The surface covered by the binder was a patch of strands and neighbouring loops on a putative lipoprotein from Saprospira grandis. The binder was a helical minibinder of 73 residues. All structures and outcomes described here were model predictions, and none was checked by experiment.

Target sequence: MEFVNLQPLQTNYKVKEGQELRYSFTQHSSVGNTGEFEIVDPCIIEFKEKIVDYKLKIDESAGEIRPTGGDEARATFIFVAKKKGKTKLKIKQLFRGAVIEEYVMKVVVE

Starting binder: QRPLPQTEEEFKELFREFLREIRREIPRLGVFERLFRFREFYARKYGRGMTPEEFEIFSYWFYDFYFDYLRRQ

Modelled complex:
Amino acid sequence: MEFVNLQPLQTNYKVKEGQELRYSFTQHSSVGNTGEFEIVDPCIIEFKEKIVDYKLKIDESAGEIRPTGGDEARATFIFVAKKKGKTKLKIKQLFRGAVIEEYVMKVVVE
Amino acid sequence: QRPLPQTEEEFKELFREFLREIRREIPRLGVFERLFRFREFYARKYGRGMTPEEFEIFSYWFYDFYFDYLRRQ
């Protein structure tokens, strides 16, 4: 099963129905670095899930608590191409709630 | 050994040097990946990683520089 990696300044993508599209970014919520997305036509591309892979590993079963500031992570948005057509996917990067960059990707599902 | 930036303007000078070094990669890097790469550059330049406190301050200056830079392009 193959998936397409989305990149900030690559604006055009051709994918097949059923393919996953993934955008990964460095998240650090405690300092205000977060991500959001907008799908212009959710009938064509559907959000599947967000995976967060924390850099600092903790053992929660042993009672460890994630320290403030120890929440730096590799976050990945996963989308699925559901229906043939054209749409836009917007990836937003936020600092303390304000969008500081937006990456607009034109996606053609075949 | 270069002294640590004490002001936002000193930080901006260091950041411009960083951008020149990674110039060819910038189109493939999101804003947070540029910040992460800057932390690595800082570690090479000063022989140690940023402290959490330094990272917080430099993130503020990084975004302020970034907004100024974009407005002036």
């Amino acid at each position: 099963m193959e998936f397409v990696n989305l990149q900030p300044l690559q604006t055009n993508y051709k994918v097949k129905e059923g393919q996953e599209l993934r955008y990964s970014f460095t998240q650090h919520s405690s300092v205000g670095n977060t991500g959001e997305f907008e799908i212009v036509d959710p009938c064509i591309i559907e959000f599947k899930e967000k995976i967060v892979d924390y850099k600092l590993k903790i053992d929660e079963s042993a009672g460890e608590i994630r320290p403030t500031g120890g929440d730096e992570a590799r976050a990945t948005f996963i989308f699925v191409a559901k229906k043939k057509g054209k749409t836009k996917l917007k990836i937003k990067q936020l600092f303390r709630g304000a969008v500081i960059e937006e990456y607009v990707m034109k996606v053609v599902v075949e | 050994q270069r002294p640590l930036p004490q002001t936002e303007e000193e930080f901006k000078e260091l950041f411009r040097e960083f951008l020149r070094e990674i110039r060819r990669e910038i189109p493939r890097l999101g804003v947070f990946e540029r910040l992460f790469r800057f932390r690595e550059f800082y570690a090479r330049k000063y022989g140690r990683g940023m402290t959490p406190e330094e990272f917080e301050i430099f993130s503020y200056w990084f975004y302020d520089f970034y907004f100024d830079y974009l407005r002036r392009q």

Each variant was compared with the parent, the best design up to that point. The starting binder could not be placed on the target with confidence.

The first variant, R39K+E56D, changed one charged residue in the binder's second helix and another in its third, neither of which had a reliable contact to begin with. It was predicted to stabilize the complex and became the parent. The binder now took up a defined position, with Lys39 forming a salt bridge to target Glu72 and Asp56 another to target Arg96. Both substitutions kept their charge, so side-chain reach or shape may have mattered, though their contributions could not be separated.

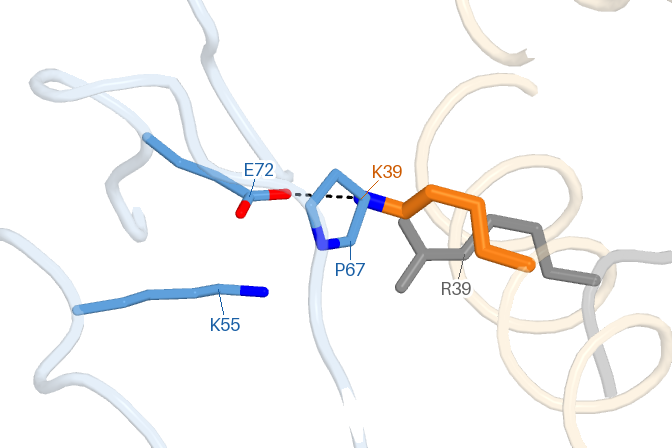
R39K beside target Lys55, Pro67 and Glu72, with the old side chain in gray, the new one in orange and target residues in blue. The close-ups each come from a single predicted structure, whose polar contacts are dashed; a bond that most other predictions lack is treated as absent in the text.

F32Y+E33M altered adjacent residues in the second helix. Binder Phe32 had packed against target Thr26, Asn33, Thr34, Gln93 and Ile100, while binder Glu33 lay against target Phe25, hydrogen-bonded to Thr26 and paired with Arg74. The modelled interface deteriorated sharply, and no dependable placement remained. Methionine could not replace the carboxylate's polar bonds, and the tyrosine hydroxyl may have crowded a snug site; either could have been responsible.

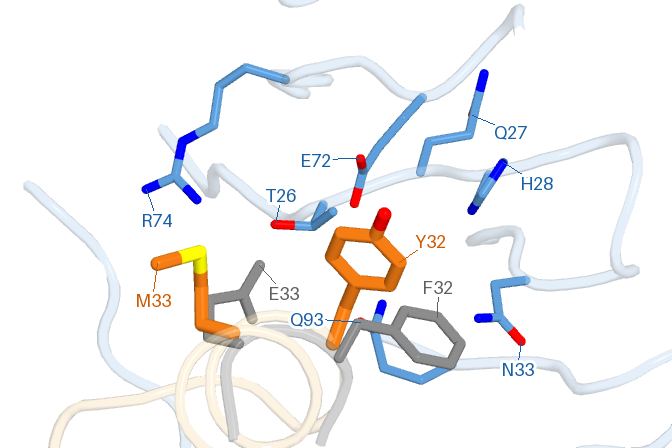
F32Y+E33M laid onto the parent's pose, with target Thr26, His28, Asn33, Arg74 and Gln93 among the residues drawn.

E33D shortened that same acid, the partner of target Phe25, Thr26 and Arg74, by one carbon. Predicted stability was essentially unchanged, and the parent was retained. Aspartate gave up the packing on Phe25 but kept the bonds to Thr26 and Arg74, while binder Phe36 settled against target Lys55. The carboxylate seemed to matter more than the length of its linker.

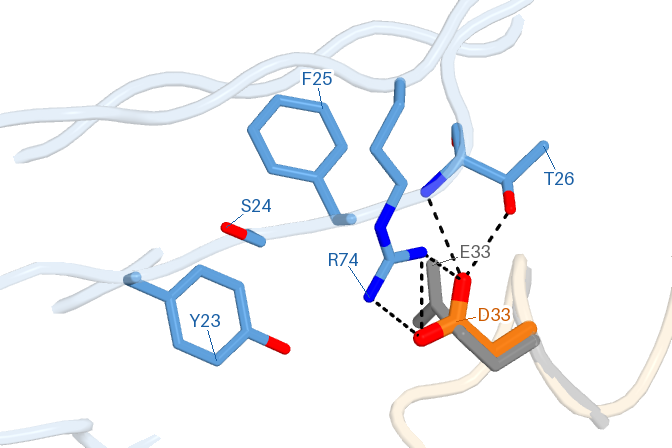
E33D with target Tyr23, Ser24, Phe25, Thr26 and Arg74.

Y63F removed the hydroxyl from a third-helix tyrosine that had hydrogen-bonded to target Asn33 and packed on target Phe95 and Ile100. This was predicted to destabilize the complex severely, leaving the binder's position uncertain. The bond to Asn33 may have been an important anchor in this parent.

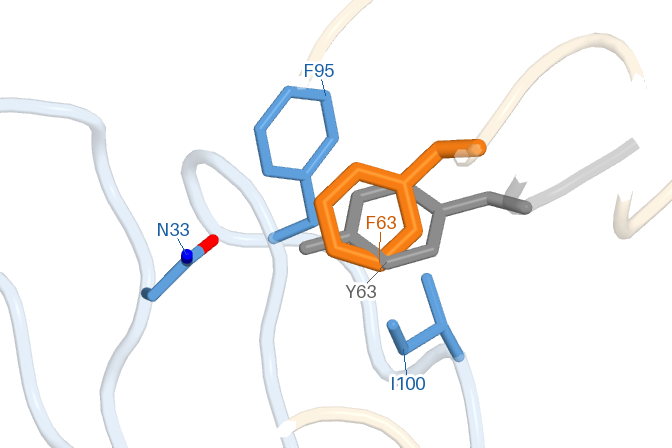
Y63F near target Asn33, Phe95 and Ile100.

F36Y added a hydroxyl to a second-helix ring that had only grazed target Lys55 and Glu72. The modelled interface improved, and the substitution was carried forward. Tyr36 packed against target Thr26, His28 and Glu72 and hydrogen-bonded to His28 and Asn33. A ring with a polar tip evidently suited this fairly polar patch, where phenylalanine had no hydrogen bond to offer.

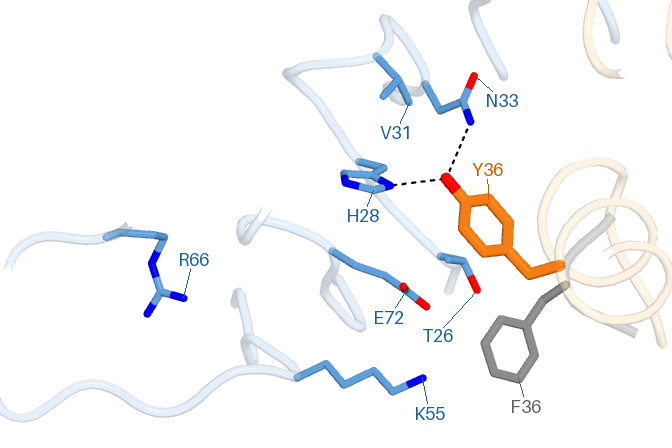
F36Y with target residues including Thr26, His28, Asn33, Lys55 and Glu72.

In V31N+F32V, both substitutions fell in the second helix. Binder Val31 had packed on target Gln93, Ile100 and Glu101, with a backbone hydrogen bond to Tyr103, and binder Phe32 had nestled among target Thr26, Asn33, Thr34, Gln93, Leu94 and Ile100. A large destabilization was predicted, and the model could no longer place the binder reliably. Making one side chain polar while shrinking the other probably removed much of the central nonpolar packing.

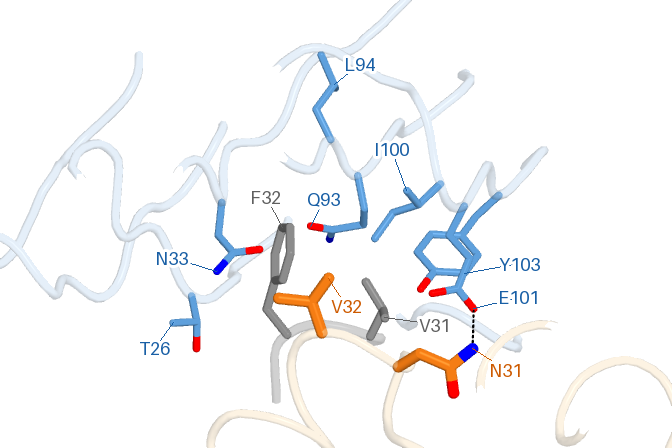
V31N+F32V with target Thr26, Asn33, Gln93, Leu94, Ile100, Glu101 and Tyr103.

V31A+D56E+L70F trimmed the valine resting on target Gln93, Ile100 and Glu101, lengthened the acid paired with target Arg96, and enlarged a third-helix leucine that had no stable target contact. The modelled interface deteriorated greatly, again without a trustworthy pose. Lost packing at binder position 31 was a plausible cause, but the variant also reversed E56D and added a ring, so no single substitution could be blamed.

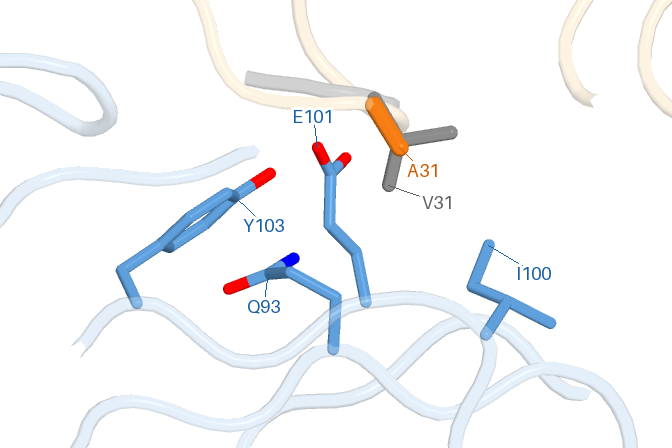
V31A beside target Gln93, Ile100, Glu101 and Tyr103.

F55I replaced a third-helix phenylalanine that only brushed the target's Val31. The complex was predicted to be much less stable. Ile55 made no lasting target contact, and binder Tyr36 lost its packing on target His28 and its hydrogen bond to target Asn33, although binder Glu33 regained a salt bridge to Arg74. The effect looked indirect: a β-branched residue, less comfortable in a helix, may have shifted the support for Tyr36.

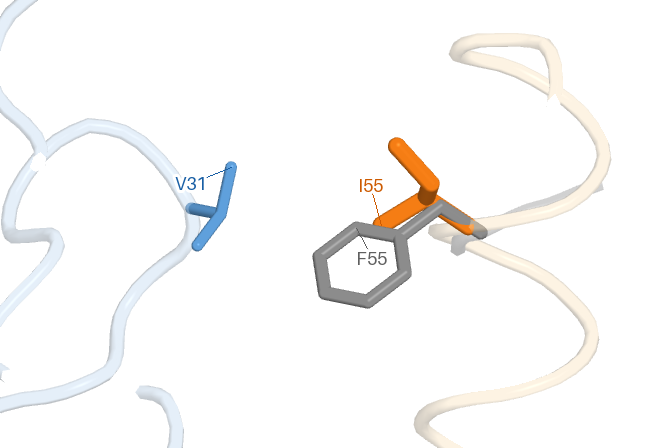
F55I next to target Val31.

L19I+L70K changed leucines in the first and third helices, neither in steady contact with the target. The pair was predicted to stabilize the complex and passed into the parent. Neither new side chain engaged the target consistently, so the contacts did not explain the gain.

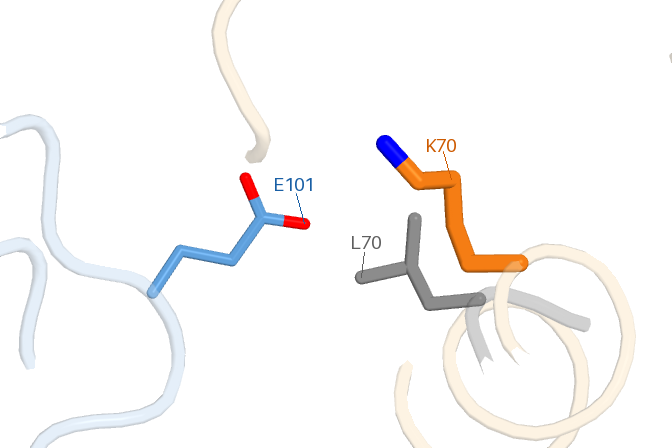
L70K with target Glu101.

E10D+E33D shortened two binder glutamates. Glu10, in the first helix, had no regular target partner, whereas Glu33 in this parent lay on target Phe25 and hydrogen-bonded to Thr26. The modelled interface neither improved nor deteriorated appreciably, so the parent stayed. Asp10 remained unengaged, Asp33 held Thr26 and exchanged the Phe25 packing for a salt bridge to Arg74, and binder Phe32 reached target Leu94. The two acids again appeared interchangeable at position 33.

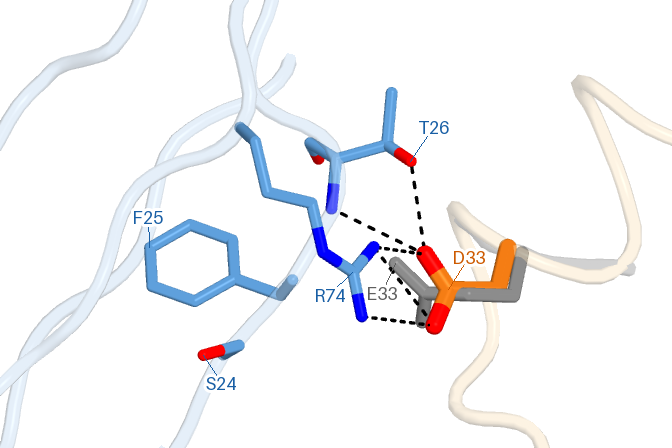
E33D with target Ser24, Phe25, Thr26 and Arg74.

F32T+S59I replaced the ring packed among target Thr26, Asn33, Thr34, Gln93 and Ile100, along with a third-helix serine that skimmed target Phe95. The prediction was a major destabilization. Thr32 hydrogen-bonded to target Gln93 and the Thr26 backbone but packed only on Asn33. Ile59 packed on Phe95, and binder Tyr66 and Phe67 reached target Glu101 and Ile100, respectively. However, binder Glu33 lost its bond to the Thr26 backbone, and binder Arg34 its salt bridge to Glu101. The new contacts apparently could not make up for these losses and the missing ring.

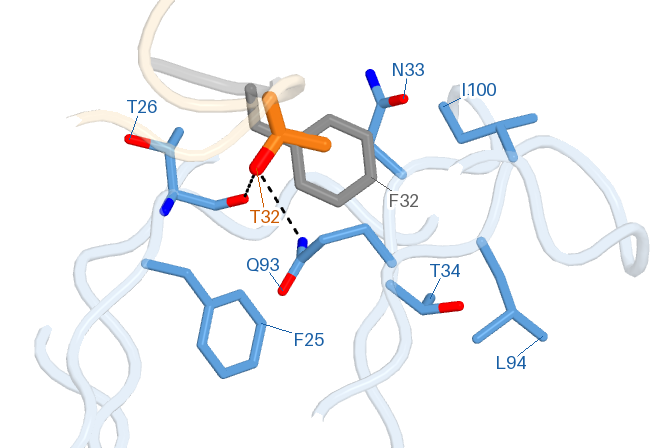
F32T with target residues including Thr26, Asn33, Thr34, Gln93 and Ile100.

P27F+E33Y+R34H altered a first-helix proline that lay on target Leu9, the acid bonded to target Thr26, and the arginine paired with target Glu101. The modelled interface deteriorated so badly that the pose became indeterminate. Losing both charged groups was a likely reason, though the bulkier residue at position 27 could also have contributed.

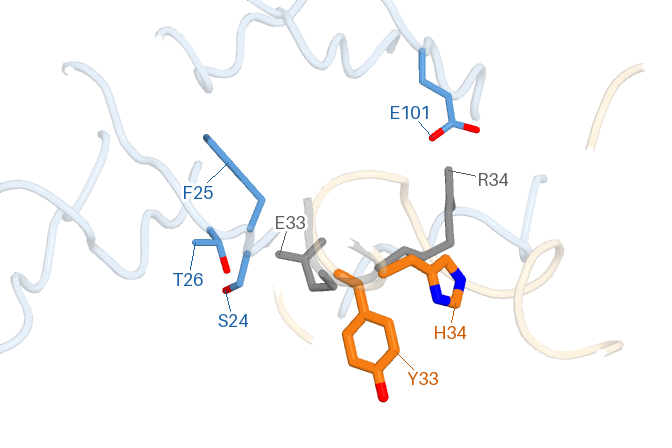
E33Y and R34H with target Ser24, Phe25, Thr26 and Glu101.

L35H changed a second-helix leucine in only marginal contact with target Asn33. It was predicted to destabilize the complex strongly, and no reliable placement emerged. So slight a contact did not account for this; the leucine may instead have supported the binder's own packing, a role poorly suited to polar histidine.

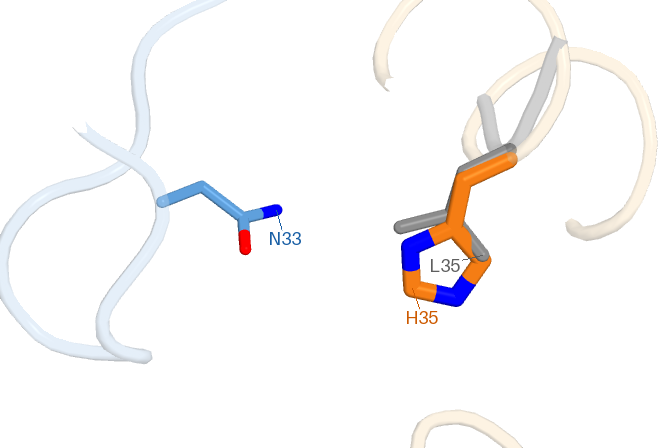
L35H beside target Asn33.

E33D+Y63F+F67K combined the shorter acid at the target's Phe25 and Thr26, removal of the hydroxyl bonded to target Asn33, and replacement of a third-helix phenylalanine without a persistent target contact. The modelled interface improved, and all three were carried forward. Asp33 bonded to target Thr26 and Arg74, Phe63 stayed on target Phe95 and Ile100, and Lys67 found no steady partner. Binder Phe32 left target Thr34 and gained Leu94 and Phe95. Y63F alone had been very damaging in an earlier parent, so its effect depended on context. Perhaps binder Tyr36, introduced since then with its own bond to Asn33, made the hydroxyl dispensable. No one substitution could be credited with the gain.

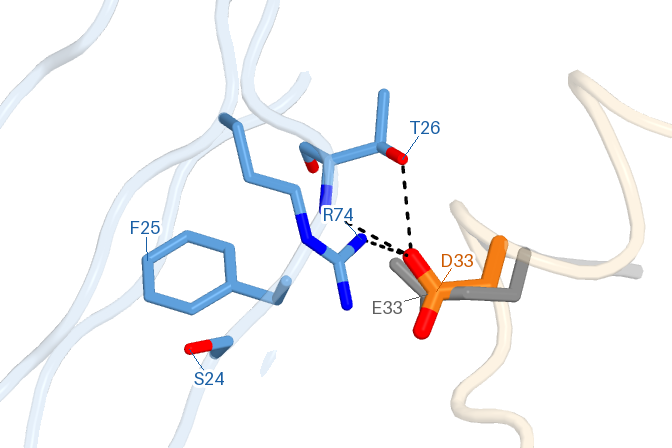
E33D with target Ser24, Phe25, Thr26 and Arg74.

E10D was then tried alone, at the first-helix position with no regular target partner. Predicted stability stayed about level, and it was not kept. Asp10 was equally unengaged, as suited a conservative change away from the interface.

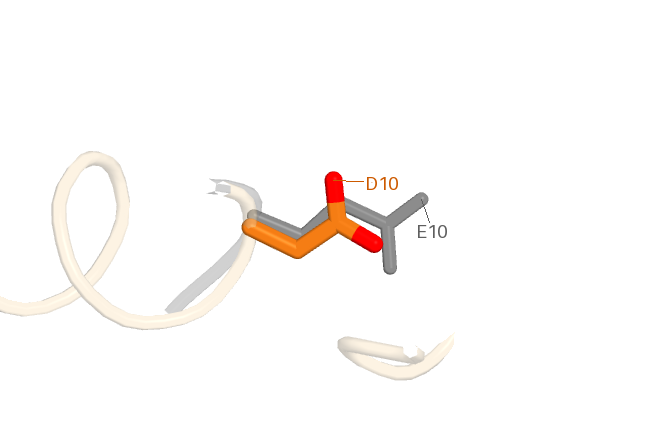
E10D, with no target residue near enough to be drawn.

R28F+F55L replaced a first-helix arginine packed on target Gln7 and the phenylalanine that brushed target Val31. The modelled interface was about as good as before, and the parent stood. Phe28 made only glancing contact with target Gln7 and Pro8, as did Leu55 with target His28, while binder Ser59 packed on target Phe95. Leucine's tolerance at position 55, in contrast to isoleucine, suggested that shape mattered more than aromaticity, although the parents differed.

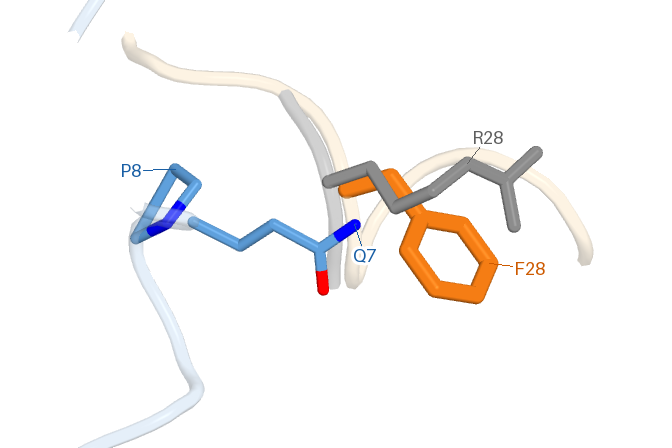
R28F near target Gln7 and Pro8.

G30R+F63I changed a loop glycine that lightly touched target Pro8, Tyr23 and Tyr103, and the ring resting on target Phe95 and Ile100. A steep loss of stability was predicted. Arg30 packed on Pro8 and Tyr23 and bonded to the backbone of target Leu6 and Ser24, but its positive charge sat close to target Arg74. Ile63 kept the ring's partners, and binder Ser59 packed on Phe95. Meanwhile binder Arg28 left target Gln7, binder Val31 lost its backbone bond to Tyr103, and binder Asp33 its bond to the Thr26 backbone. Crowding and repulsion at the loop may have displaced these anchors, though an effect of F63I could not be excluded.

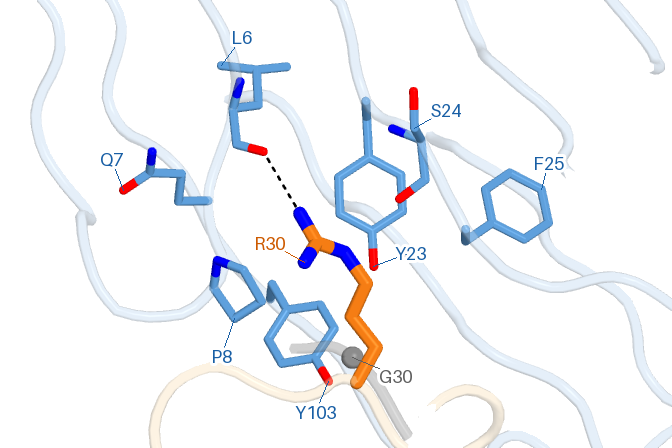
G30R with target residues including Leu6, Pro8, Tyr23, Ser24 and Tyr103.

The best design overall carried L19I+E33D+F36Y+R39K+E56D+Y63F+F67K+L70K. Its modelled interface was far better than that of the starting binder and was predicted with confidence.

Final binder: QRPLPQTEEEFKELFREFIREIRREIPRLGVFDRLYRFKEFYARKYGRGMTPEEFDIFSYWFFDFYKDYKRRQ

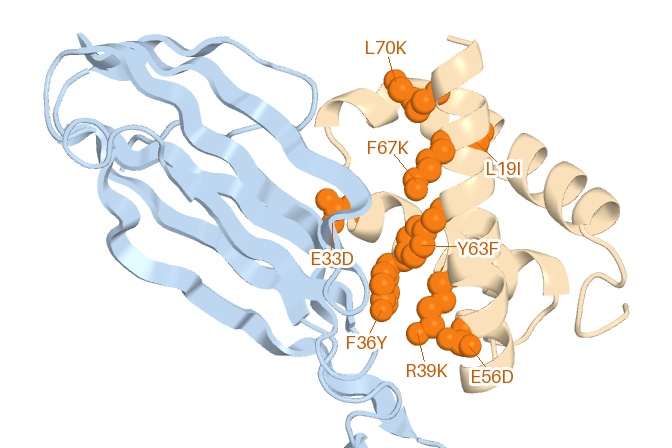
The whole final complex, with the target in pale blue, the binder in pale orange and side chains that differ from the start as orange spheres.

For this target, the predictions favored a nonpolar centre ringed by polar anchors. Binder Val31 and Phe32 formed that centre around target Gln93 and Ile100, with an aromatic residue at binder position 63 covering target Phe95 and Ile100. Binder position 33 favored an acid of either length for target Thr26 and Arg74, and position 36 a tyrosine for target His28 and Asn33. Binder Arg34 supplied a positive charge for target Glu101, while Asp56 and Tyr60 engaged target Arg96, with Tyr60 also lying on Phe95. At the edge, binder Pro27 and Arg28 met target Leu9 and Gln7. The salt bridge from Lys39 was not among the final contacts.

The predictions argued against histidine at binder position 35 and isoleucine at 55, even though the original residues there hardly met the target. With less certainty, because each came with other substitutions, they also disfavored replacing Val31 or Phe32, losing the charges at 33 and 34, and putting a large positive residue at 30 near target Arg74.